The target is an excisionase from Legionella, or possibly one domain of it. Its binding site spans a strand near the N terminus, a loop rich in aromatic residues, and neighbouring helices. The binder is a nanobody.

Target sequence: MTKEQYFSREHPRYIPVPNWDIHYEWPSKSALRNLIFHKKTNGFDKVVVKVGKRVLINEAAFFEWVANQGKGV

Starting nanobody: ELQLVESGGGLVQAGGSLTVSCAASGRTFDAAIMGWSRQAPGKERELVAGIIGGNITEYADSVKGRFTISRDNAKNTLYLQMNSLKPEDTAMYYCAALTYRRLSPREGPVSEYWGQGTQVTVSG

Folding the sequences together gives this model.
Amino acid sequence: MTKEQYFSREHPRYIPVPNWDIHYEWPSKSALRNLIFHKKTNGFDKVVVKVGKRVLINEAAFFEWVANQGKGV
Amino acid sequence: ELQLVESGGGLVQAGGSLTVSCAASGRTFDAAIMGWSRQAPGKERELVAGIIGGNITEYADSVKGRFTISRDNAKNTLYLQMNSLKPEDTAMYYCAALTYRRLSPREGPVSEYWGQGTQVTVSG
């Protein structure tokens, strides 16, 4: 079972945190909120955008961030 | 193509332990995110555990403290160690991987791969 999603890094999609699970099963919304809580120390500040009270995830920036975490394995 | 094959399921008594494994074939483990989901009959599939990199883990509340996710890149294998099993843990357990490739400065596909599942049955 294979699913592909394409996104543009030049014109990235911004996904509201509550909507993340529409697109991806992982991380959970709870885990995503935890990553955001620590954003000043884990590099997630490059991934998160706030617009008023809304917290959005730059999808492309998220997967670039994830790829950098995998290099420590 | 990445192929995921789960194994290690079976019948276990409540309170027992079991480890399920997910072998990746054809490529080394460079998946960005890996995880386990489960589906019991008549229920929606639910996230059980996830791992980003080698040490950023998450667990569903229902399994926290009982289950441990880990990955071994040398063996291209993802593990779920399940302790203190309950009848409620009975389900088909699926392995998944999200891979990210950088095709160009402008585009990078995310591909999602799933195994066929391994059955875990916990008798009370």

All structures and binding effects here come from computation, and none from measurement. Numbering is sequential along each chain, without an antibody scheme. Each variant is made from, and compared with, the best design so far, called the template.

Consider R102M with E112W, both in CDR3. Do they raise, lower, or preserve binding?

Result: They lower predicted binding sharply. Binder Arg102 forms a salt bridge with target Glu64, which neutral methionine cannot keep. Binder Trp112 retains the backbone hydrogen bond to target Lys3 but shifts its packing to Tyr24 and Trp26. Hydrogen bonds to target Arg9 and Glu25 also disappear. The lost salt bridge may matter, but the two effects cannot be separated.

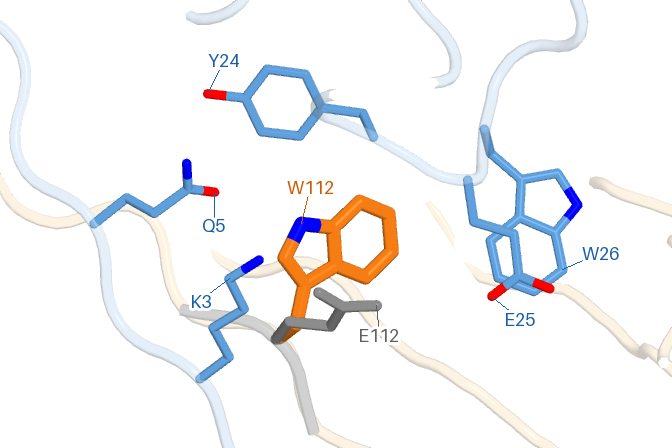
E112W near target Lys3, Tyr24 and Trp26, with the old side chain gray, the new one orange and target residues blue. These views use one predicted model apiece and draw its polar contacts as dashes; some don't hold up in repeat predictions, and the text doesn't count them.

Can you determine whether binding rises after V110N in CDR3?

Result: It is predicted to fall. Binder Val110 pairs its backbone with target Gln5 and nestles against Phe7, Tyr24 and Phe63. Asparagine loses all this and only grazes Glu4 and Gln5. A polar amide probably suits this aromatic patch poorly.

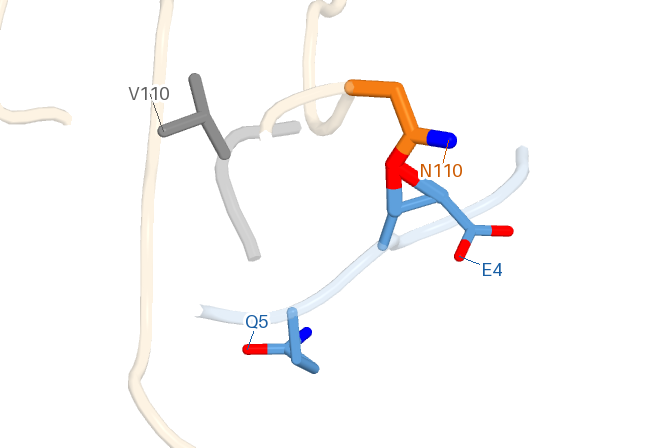
V110N near target Glu4 and Gln5, with the old binder laid onto the new pose.

Is G53L, in CDR2, likely to make the binder stickier?

Result: No, it is predicted to be far less sticky. Leucine rests against target Gln69, which glycine hardly reaches, but binder Ile52 loses contact with target Val66. The loop may need glycine's small size or backbone freedom.

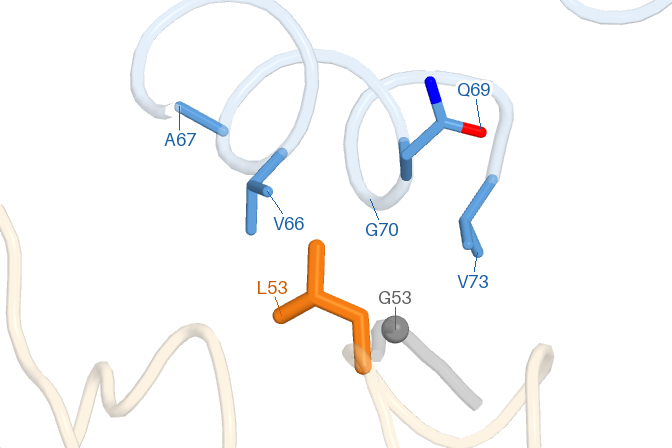
G53L near target Val66 and Gln69.

Rank P109K, in CDR3, against the template: which binds more strongly?

Result: The variant is predicted to be stronger and becomes the template. Lysine lies against target Tyr6, as proline does, while binder Glu107 and Ser111 lose hydrogen bonds to target Arg9 and Glu4, respectively. These contacts do not explain the gain.

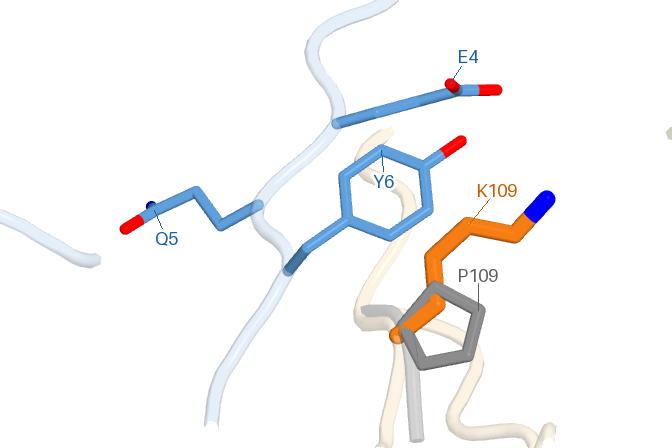
P109K beside target Glu4, Gln5 and Tyr6.

Is binding impaired by A31I in CDR1 together with L98Y in CDR3?

Result: Not at all; predicted binding is enhanced, and both substitutions carry forward. Binder Tyr98 keeps leucine's contact with target Tyr24, adds Trp26, and hydrogen-bonds to the backbone of Glu25. A ring bearing a hydroxyl plausibly suits this aromatic loop. Binder position 31 has no steady contact before or after, though an indirect contribution remains possible.

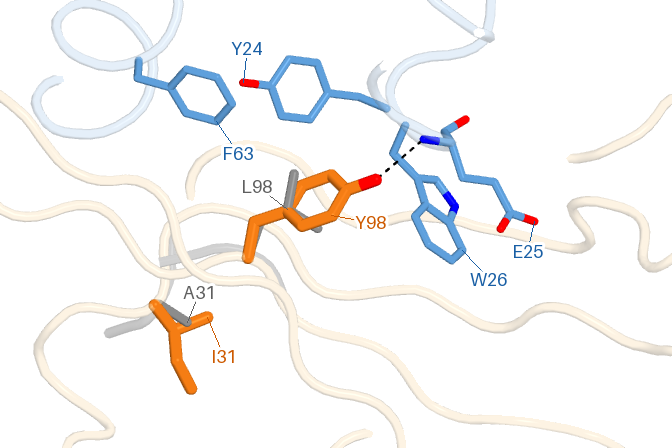
L98Y and A31I, with target Tyr24, Glu25, Trp26 and Phe63.

Consider A32I in CDR1 with G108S in CDR3. Is binding raised, lowered, or preserved?

Result: Modelled binding is raised, and both join the template. Binder Ala32 only brushes target Val66, whereas isoleucine reaches Phe63, Val66 and Ala67, a hydrophobic helix face. Binder Ser108 keeps glycine's backbone bond to target Phe7. The added packing is a plausible cause, though this pair alone cannot establish it.

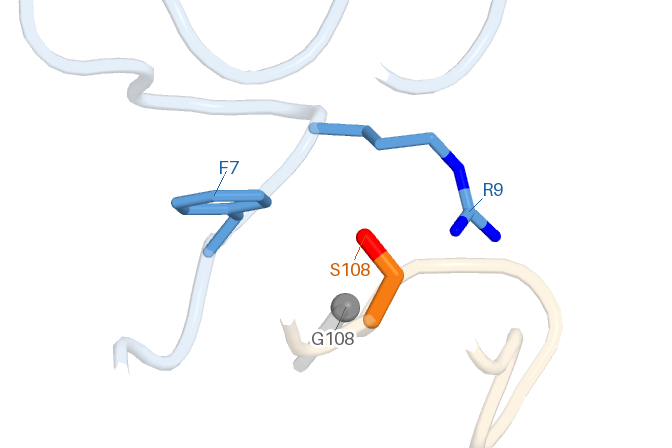
G108S beside target Phe7 and Arg9.

Does binding rise after R106W in CDR3?

Result: No, it stays about flat in the prediction, and the template stands. Tryptophan gives up arginine's salt bridge with target Glu10 but still leans on that residue and keeps the backbone bond to Arg9. This salt bridge seems replaceable.

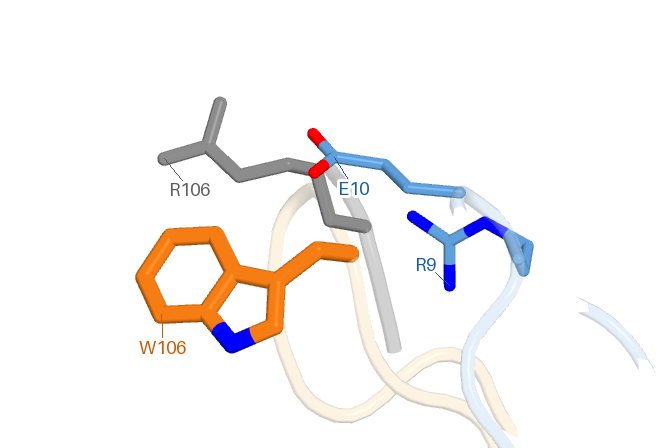
R106W beside target Arg9 and Glu10.

Are G35Y in CDR1 and V110L in CDR3 likely to make the binder stickier?

Result: No, the pair is expected to be much less sticky. Binder Gly35 scarcely meets target Trp26, while tyrosine presses against it and hydrogen-bonds to Glu25. Meanwhile, binder Leu47 loses its hold on that glutamate. Binder Leu110 keeps valine's contacts and adds target Tyr24. Extra bulk at either position may disturb the fit.

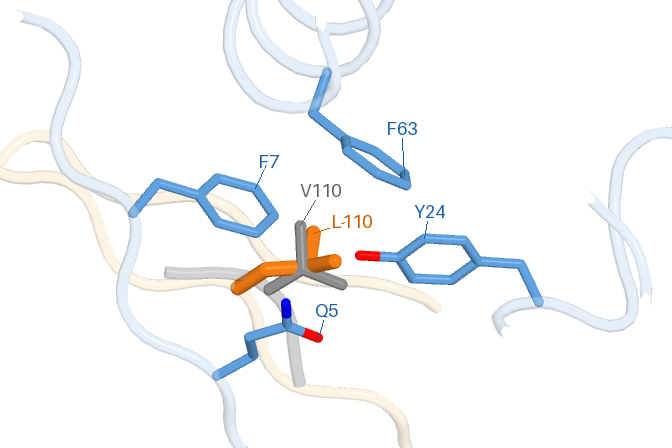
V110L among target Gln5, Phe7, Tyr24 and Phe63.

Rank E112Q against the template: which binds more strongly?

Result: Neither; they look equivalent in the model, so the template stays. Glutamine keeps glutamate's backbone bond and packing with target Lys3 and adds contact with Tyr24. The negative charge appears unnecessary at this CDR3 position.

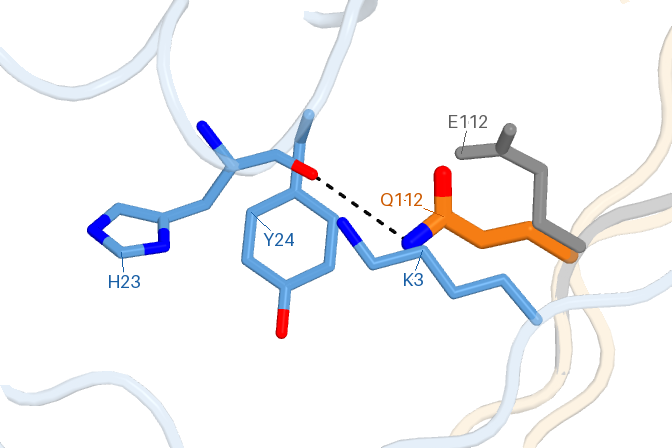
E112Q near target Lys3, His23 and Tyr24.

Is binding impaired by E112L?

Result: No, predicted binding is preserved, and the template is unchanged. Leucine loses the packing against target Lys3 but retains the backbone bond, which suggests that the main chain does the useful work here.

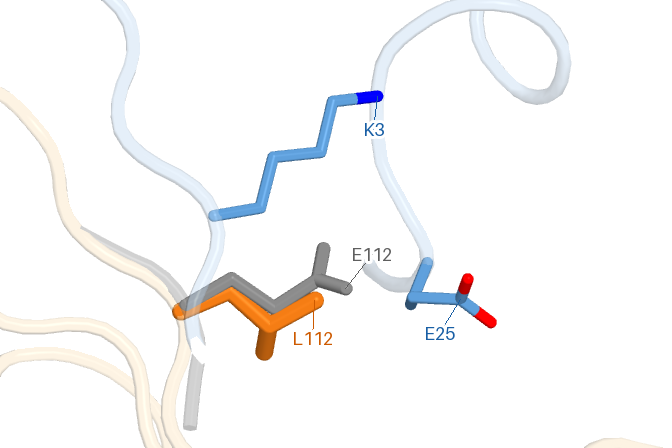
E112L near target Lys3 and Glu25.

Consider Y100F in CDR3. Does it raise, lower, or preserve binding?

Result: It preserves computed binding and is not carried forward. Removing the hydroxyl removes a hydrogen bond to target Glu64, and contact with Phe7 also goes. The ring still sits against Phe63, Glu64 and Ala67, which seems sufficient.

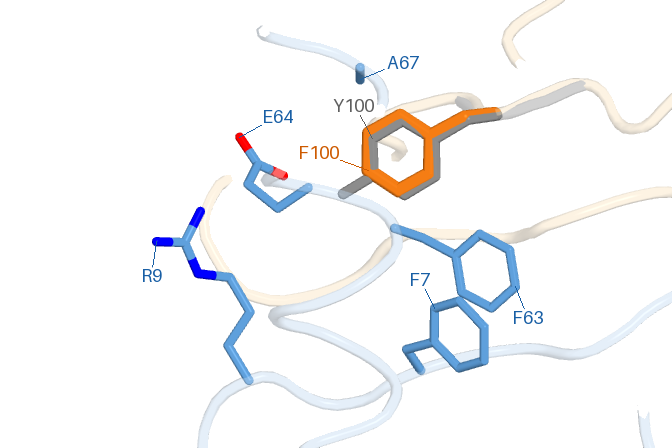
Y100F near target Phe7, Phe63, Glu64 and Ala67.

Can you determine whether binding rises after G35D with S108D?

Result: It is predicted to fall steeply. Binder Asp108 keeps its backbone bond and gains a salt bridge with target Arg9. Binder Asp35 hydrogen-bonds to target Trp26, but framework residues Ser37 and Leu47 lose their hydrogen bonds to target Glu25. Placing an acid near that glutamate may be costly, although neither substitution is tested alone.

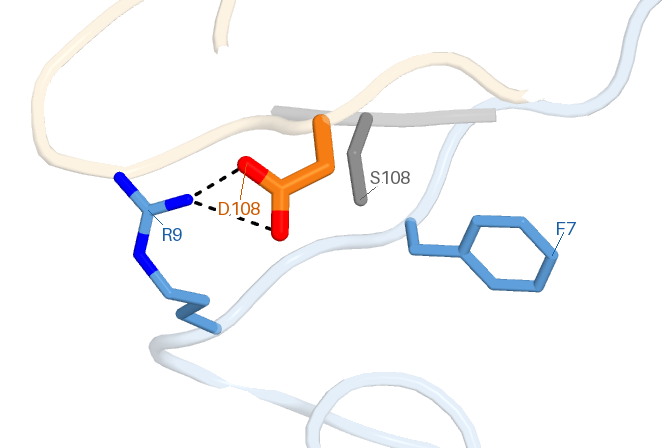
S108D beside target Phe7 and Arg9.

Is S108G likely to make the binder stickier?

Result: No, binding is expected to be about unchanged, and the template keeps serine. Both residues make the same backbone bond to target Phe7. This suggests that the earlier gain from A32I with G108S owes more to isoleucine.

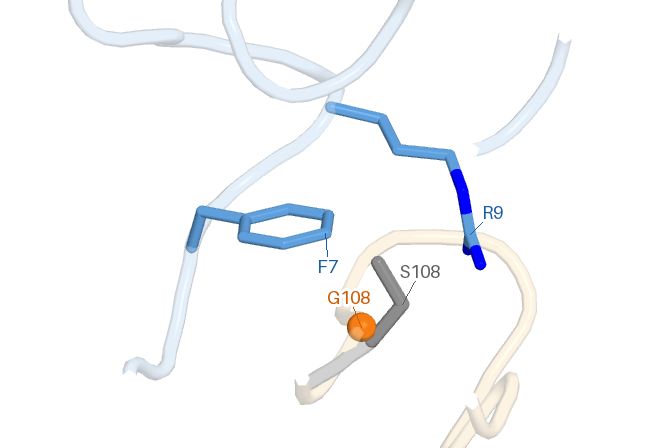
S108G beside target Phe7 and Arg9.

Rank I32A with K109V against the template: which binds more strongly?

Result: Neither; the predictions are comparable, and the template stays. Binder Ala32 gives up most of the helix packing. Binder Val109 touches target Glu4 and Tyr6 but lacks the salt bridge that Lys109 makes with Glu4 in the current template. New contacts with target Thr2, Phe7 and Arg9 may compensate, so neither replaced residue looks indispensable.

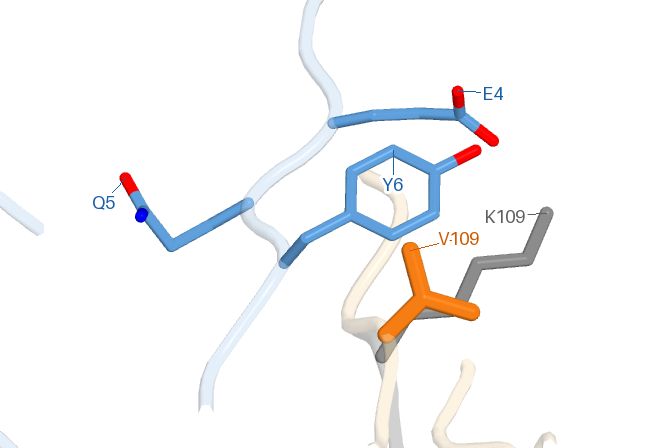
K109V beside target Glu4, Gln5 and Tyr6.

Is binding impaired by P105E with S108M, both in CDR3?

Result: No, modelled binding is preserved, though neither is adopted. Both positions keep their backbone bonds, to target Arg9 and Phe7 respectively. Methionine adds packing against target Phe7, Arg9 and Ala60, while binder Tyr100 loses its hydrogen bond to target Glu64.

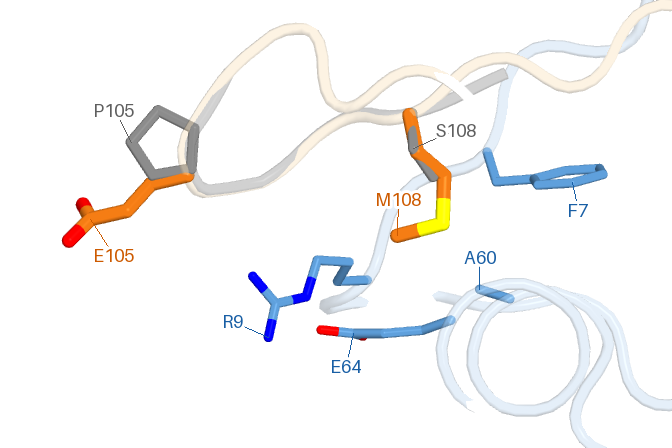
S108M and P105E, with target Phe7, Arg9, Ala60 and Glu64.

Consider I56F in CDR2. Does it raise, lower, or preserve binding?

Result: It preserves predicted binding, leaving the template in place. Isoleucine touches target Trp65, whereas phenylalanine meets Ala31, Asn34 and Leu35. One helical patch apparently serves about as well as the other.

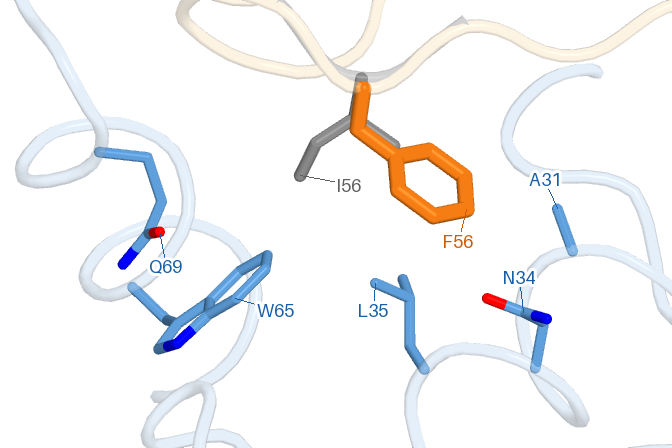
I56F near target Ala31, Asn34, Leu35 and Trp65.

Does binding rise after E58W in CDR2 with V110M in CDR3?

Result: No, computed binding falls a long way. Binder Glu58 hydrogen-bonds to both the backbone and side chain of target Ser28. Tryptophan loses those bonds while gaining contact with Trp26, and framework bonds to target Glu25 and Trp26 also vanish. Binder Met110 keeps valine's contacts and adds target Tyr24. Lost hydrogen bonds, crowding at position 110, or both could be responsible.

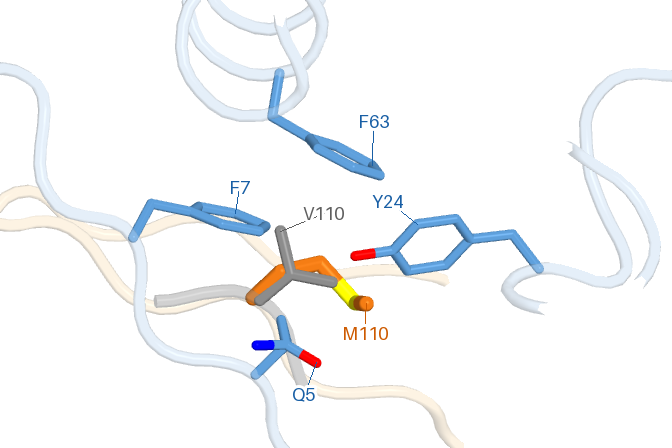
V110M among target Gln5, Phe7, Tyr24 and Phe63.

Are G50K in CDR2 and R102Y in CDR3 likely to make the binder stickier?

Result: No, they are predicted to make it far less sticky. In the template, binder Gly50 just reaches target Trp26, and binder Arg102 pairs with target Glu64. The variant cannot be placed reliably on the target, so its contacts are unknown. Crowding by lysine and loss of the salt bridge are only possible explanations.

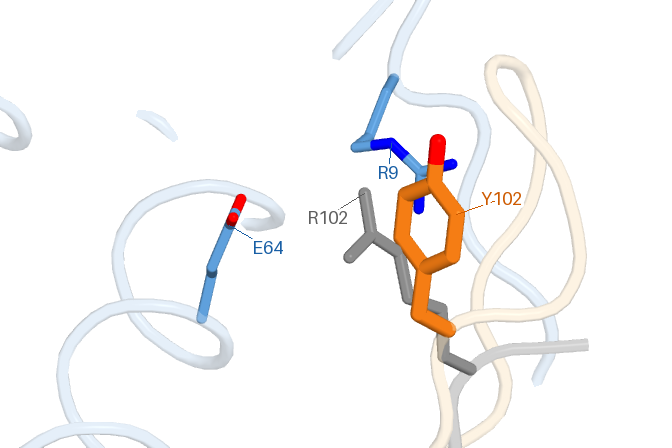
R102Y with target Arg9 and Glu64.

The best design overall carries A31I, A32I, L98Y, G108S and P109K. It is predicted to bind far better than the start, and its interface is modelled with confidence.

Final nanobody: ELQLVESGGGLVQAGGSLTVSCAASGRTFDIIIMGWSRQAPGKERELVAGIIGGNITEYADSVKGRFTISRDNAKNTLYLQMNSLKPEDTAMYYCAAYTYRRLSPRESKVSEYWGQGTQVTVSG

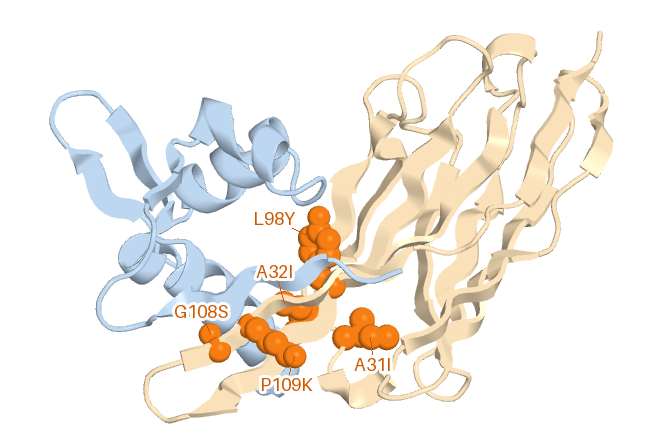
The final complex, with the target pale blue, the binder pale orange and side chains that differ from the start as orange spheres.

What, then, does this target want? Along its N-terminal strand and the adjoining loop, the predictions favor backbone pairing from binder positions 106, 108, 110 and 112. Several side chains serve at 106, 108 and 112, and lysine is preferred to proline at 109. At 110 they favor compact, hydrophobic valine against target Phe7 and Phe63.

Around the target loop from Tyr24 to Ser28, they favor designs with aromatic Tyr98, hydrogen-bonding Glu58, and intact framework contacts from binder Ser37, Arg45, Leu47 and Ala49. Against the target's C-terminal helix, they favor hydrophobic packing from binder positions 32, 33 and 52, an aromatic ring at 100, and Arg102 opposite target Glu64.

The predictions argue against asparagine at binder position 110 and leucine at 53. Every variant that replaces binder Gly35, Gly50, Glu58 or Arg102, or enlarges Val110, also fares far worse, as does the one with Trp112, though these warnings rest on paired substitutions.